# Substitutions in a minibinder designed against the long-chain acyl-CoA thioesterase FadM

The target was the long-chain acyl-CoA thioesterase FadM from Bacillales.

Target sequence: MNHITELQTRYCESDALGHINSVSYFIYLEQARVNFILDSKIISNIKDWPFVLASIRCDLKRQIYINDFLLIKSFISEINQSSFKLEHEIYNKDSHELLAVGSVVIVHFNFDEQKSVVLSSDMRKKLKEFKK

Starting minibinder sequence: SLVKEWVKEQGYELLEEKRERLPTDKPNGEAWRSKVEVKSKRLVSIIDILKSLGDFLAARGYRLIIKSAEQINNYEPKIPFAIVPMIPEVIPN

All structures and binding changes were computed from predicted interfaces, not measured.

## 1. Mutant I65Y

In the presence of I65Y, predicted binding appeared essentially unaffected. I65, on the binder's third strand, only grazed target S22. Tyrosine also reached target D15, L17, H19 and Q63, but only marginally. The starting design remained the parent sequence, meaning the best design so far.

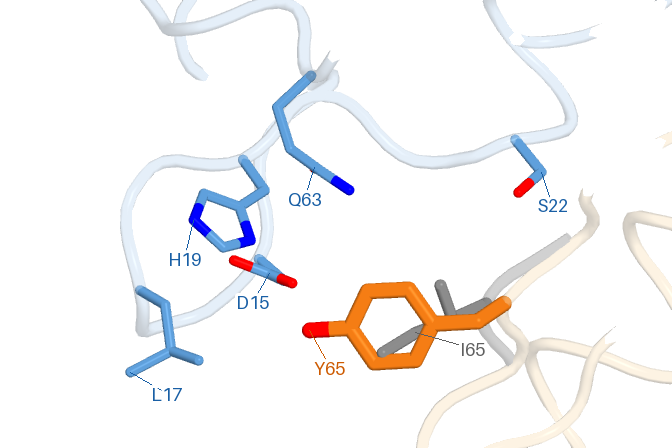
I65Y near target D15, L17, H19, S22 and Q63, with the old side chain gray, the new one orange and target residues blue. These views use one predicted model apiece and draw its polar contacts as dashes; the description keeps to bonds found in a majority of the models.

## 2. Mutant I83K

The I83K mutant was expected to bind more strongly than the parent sequence. Neither residue at this fourth-strand position touched the target consistently, so the contacts did not explain the gain. I83K was carried forward.

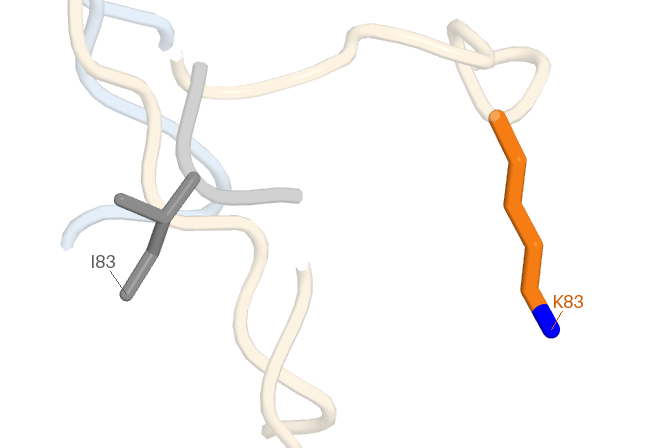
I83K with the old binder superposed on the new pose and no target residue close enough to draw.

## 3. Mutant D55N/R60N/K83I

With D55N, R60N and K83I, the binder's predicted hold on the target was far weaker, and no reliable complex was obtained. Binder D55 and R60, in the second helix, had made no lasting target contact, nor had K83. Reversing the earlier I83K may have contributed, but the substitutions could not be separated, and all were discarded.

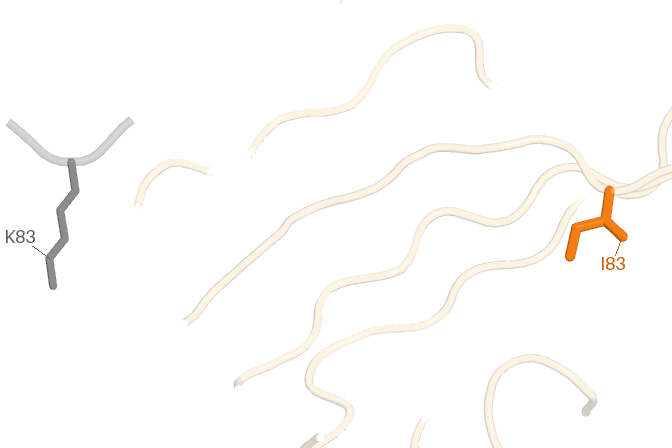
K83I superposed on the earlier design's pose, with no target residue close enough to draw.

## 4. Mutant I46R/R63F/I66V

The set I46R, R63F and I66V was predicted to fall far below the parent sequence, and its placement on the target was uncertain. Binder I46, in the second helix, had packed against target F26 and I56. On the third strand, I66 had packed against target S22 and L60, while R63 only brushed target D15 and L17. A charged arginine plausibly suited the hydrophobic F26 patch poorly, and valine offered less packing surface, but no cause was isolated. The set was dropped.

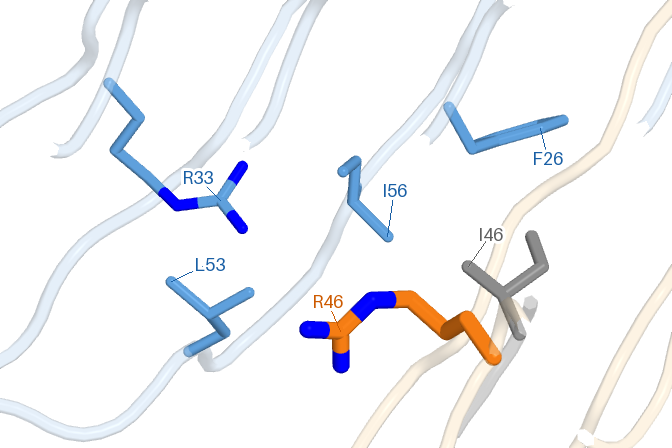
I46R beside target F26, R33, L53 and I56.

## 5. Mutant N73L

With N73L, modelled binding appeared about the same, although the pose shifted. Binder N73, on the third strand, had hydrogen-bonded to the backbone of target L53. Leucine lost that bond, kept the main-chain pairing with target A54 and added packing against it. The loss and gain may have offset each other, and N73 was retained.

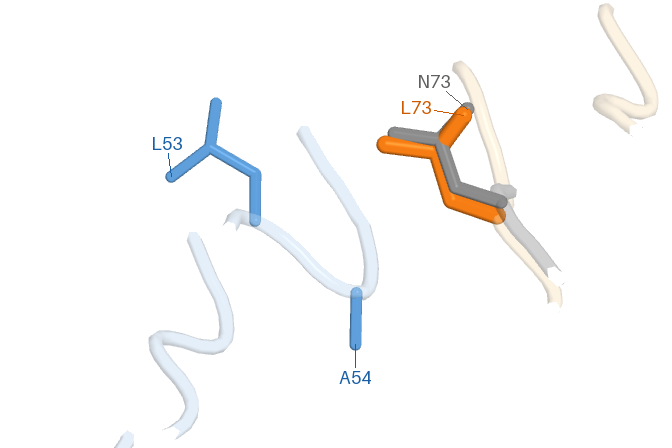
N73L beside target L53 and A54.

## 6. Mutant F81L

The F81L mutant was expected to bind on par with the parent sequence. This position on the binder's fourth strand made no persistent target contact with either the aromatic ring or the smaller leucine. F81 was kept.

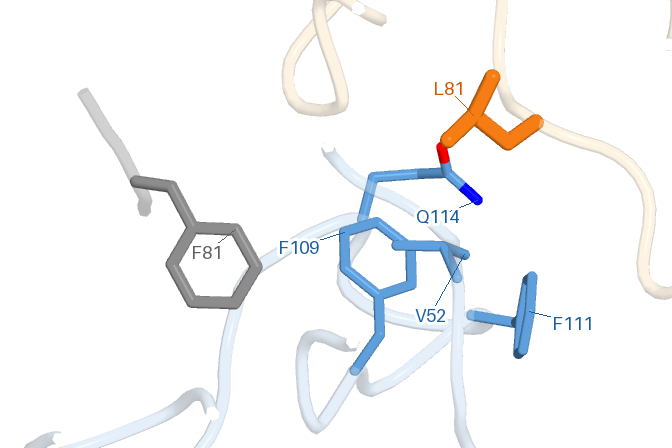
F81L near target V52, F109, F111 and Q114, with the old binder superposed on the new pose.

## 7. Mutant F81Q

In the F81Q mutant, the binder's computed hold was again little changed. Polar glutamine also stayed clear of the target, suggesting that the interface depended little on the chemistry at binder position 81. The parent sequence stood.

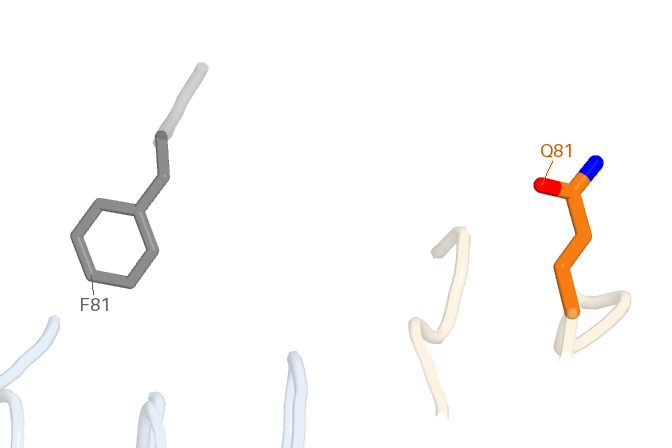
F81Q with the old binder superposed on the new pose and no target residue close enough to draw.

## 8. Mutant Q71L

Q71L was predicted to outperform the parent sequence by a wide margin. Binder Q71, on the third strand, had paired with target I56 through the backbone alone. Leucine preserved that hydrogen bond and added side-chain packing against I56. This hydrophobic contact probably reinforced the strand pairing enough to outweigh the loss of the bond from binder N73 to target L53. Q71L was carried forward.

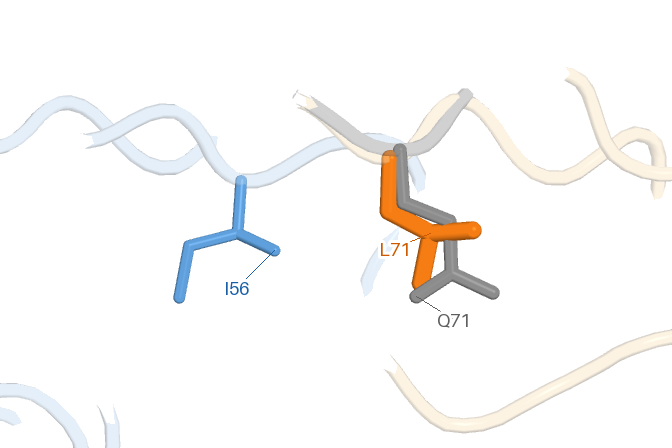
Q71L beside target I56.

## 9. Mutant Y75H

In the presence of Y75H, predicted binding appeared diminished. Binder Y75, in the loop after the third strand, had packed against target V52, L53 and F109 and hydrogen-bonded to the L53 backbone. Histidine retained only the F109 contact, probably because it was too short and polar to cover this hydrophobic surface. Tyrosine was kept.

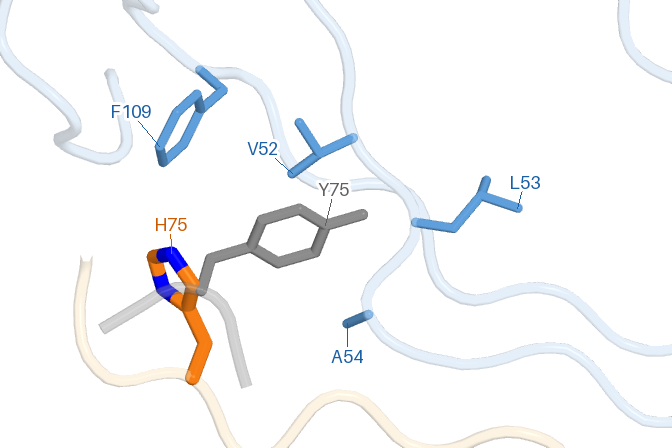
Y75H among target V52, L53, A54 and F109.

## 10. Mutant A69S/I72V/Y75N

The A69S/I72V/Y75N mutant was expected to bind far more weakly than the parent sequence and gave no dependable pose. On the binder's third strand, A69 had packed against target F26 and paired with the target C58 backbone, whereas I72 had only skimmed target A54 and S55. Serine introduced a hydroxyl at a nonpolar contact, and asparagine removed the Y75 ring. Either could have been harmful, the latter in keeping with Y75H, but their shares were unresolved. None of the substitutions was adopted.

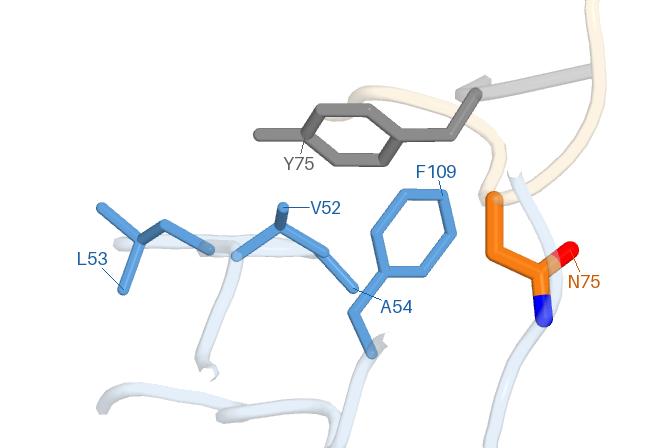
Y75N superposed on the earlier design's pose, near target V52, L53, A54 and F109.

## 11. Mutant I66P

In the I66P mutant, the binder's modelled hold was weaker. Proline still packed against target S22 but lost the backbone hydrogen bond to it, consistent with its lack of an amide hydrogen. Binder R63 gained packing on target L17, but binder I47 and L71 lost theirs on target I27 and I56, respectively. The rigid ring may therefore have disturbed the wider interface. I66 was retained.

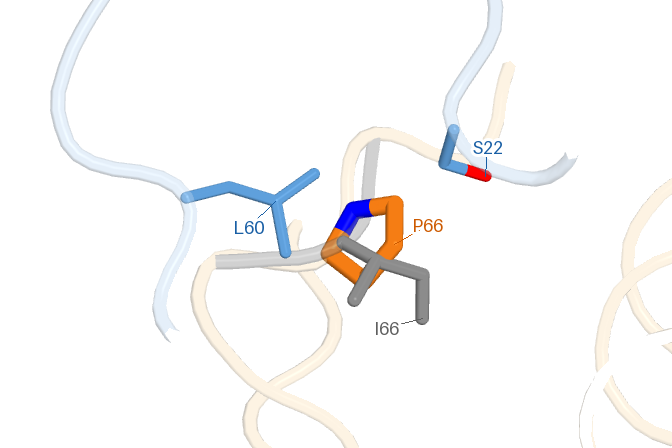
I66P beside target S22 and L60.

## 12. Mutant S68I

S68I was predicted to underperform the parent sequence severely, with no trustworthy bound arrangement. Binder S68 had rested against target D59, between binder K67 and A69, which both paired with the target's backbone. A bulky hydrophobic side chain may have fitted poorly beside the charged aspartate and disrupted that pairing. Serine was kept.

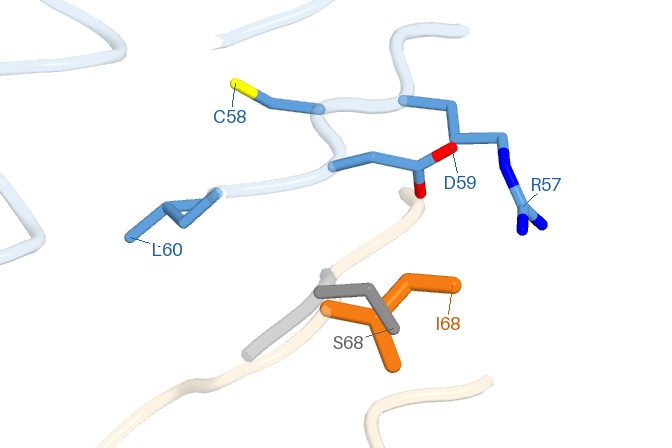
S68I beside target R57, C58, D59 and L60.

## 13. Mutant G54R/I65D/P88I

With G54R, I65D and P88I together, predicted binding appeared greatly enhanced. Binder G54, in the second helix, had made no stable target contact, whereas arginine hydrogen-bonded to target N21 and packed against target V23. Binder L50 and I66 also gained packing on V23, and binder I47 on target E30.

Binder position 65 still only grazed target S22, and position 88, on the fourth strand, remained out of contact. Better coverage of the target helix around V23 was a plausible explanation, although no substitution could be credited alone. All three were carried forward.

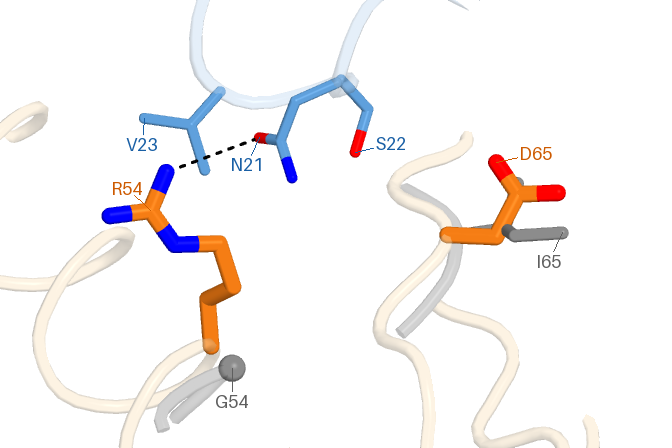
G54R and I65D near target N21, S22 and V23.

## 14. Mutant K51L/N73L/P77E

The K51L/N73L/P77E mutant was expected to bind more weakly than the parent sequence. In the binder's second helix, K51 had lightly touched target V23 and I27, and leucine packed against V23. Binder L73 exchanged the hydrogen bond to target L53 for packing there, keeping the backbone pairing with target A54 but not the packing on it. Binder loop position 77 made no regular contact with either residue.

Binder R54 also lost its bond to target N21, and binder I66 and Y75 lost packing on target F26 and A54, respectively. N73L alone had been neutral in an earlier parent sequence, so the decline may have reflected the combination. The set was discarded.

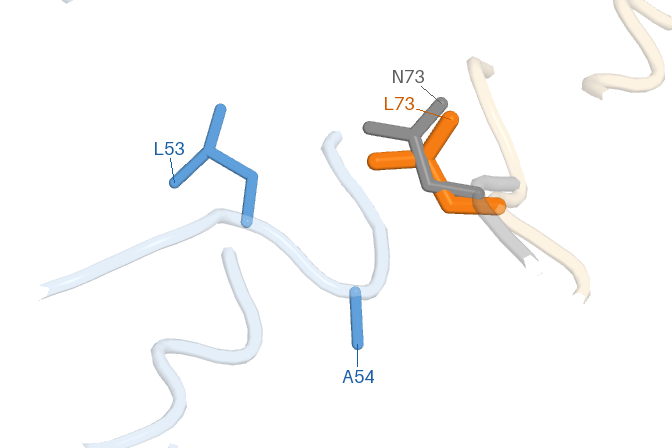
N73L beside target L53 and A54.

## 15. Mutant D55N

In the D55N mutant, the binder's computed hold was effectively unchanged. Neither side chain at this second-helix position engaged the target. D55N was thus unlikely to have caused the large drop in mutant 3 by itself, although the parent sequence differed. It was not adopted.

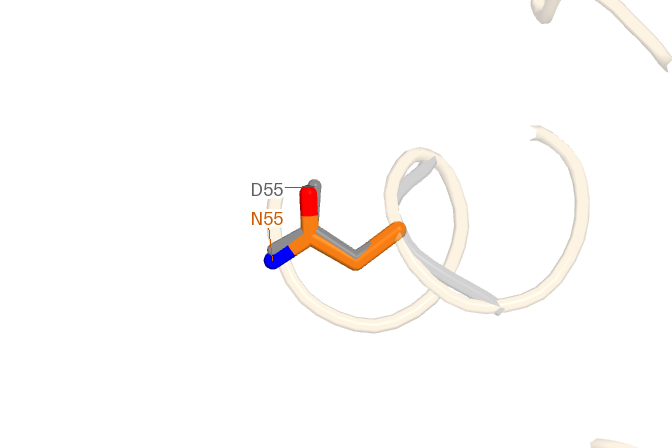
D55N, with no target residue close enough to draw.

## 16. Mutant K4E/V44E/K51L

The set K4E, V44E and K51L was predicted to roughly match the parent sequence. Binder positions 4, in the first helix, and 44, in a loop, had no sustained target contact before or after. Binder L51 again packed against target V23, and the bond from binder R54 to target N21 again disappeared. These effects may have cancelled, and losing that bond alone seemed insufficient to explain mutant 14. The set was not kept.

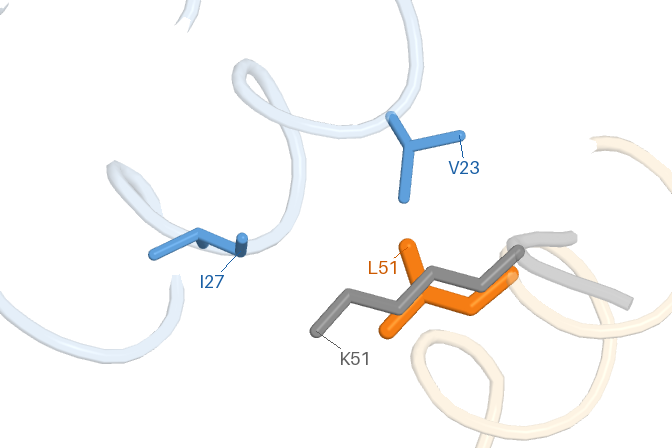
K51L beside target V23 and I27.

## Final design and target preferences

Mutant 13 was the best design, carrying G54R, I65D, Q71L, I83K and P88I. Its interface was modelled with confidence, and its predicted binding far exceeded that of the starting design.

Final sequence: SLVKEWVKEQGYELLEEKRERLPTDKPNGEAWRSKVEVKSKRLVSIIDILKSLRDFLAARGYRLDIKSAELINNYEPKIPFAKVPMIIEVIPN

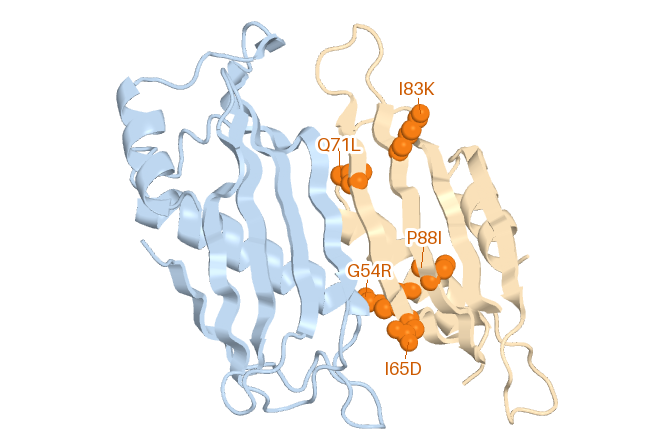
The final complex, with the target pale blue, the binder pale orange and side chains differing from the start as orange spheres.

The predictions favored a binder strand paired with the target's backbone, through K67, A69, L71 and N73 opposite target L60, C58, I56 and A54, respectively. Leucine was clearly preferred to glutamine at binder position 71, and small serine to isoleucine at 68. Binder E70 formed a salt bridge with target R57, and binder E76 hydrogen-bonded to target S116, though neither was varied.

The favored design also covered the target helix around V23, F26 and I27 with hydrophobic I46, I47, L50, I66 and A69, while binder R54 reached target N21 and V23. At binder position 75, the large tyrosine ring suited the patch formed by target V52, A54, V107 and F109.

The predictions disfavored proline at binder position 66, isoleucine at 68 and histidine at 75. They also argued against polar or charged residues at 46 and 69, though only from combined substitutions. Binder positions 55, 65 and 81 tolerated the single changes tried, while lysine at 83 was favored for reasons the contacts did not reveal.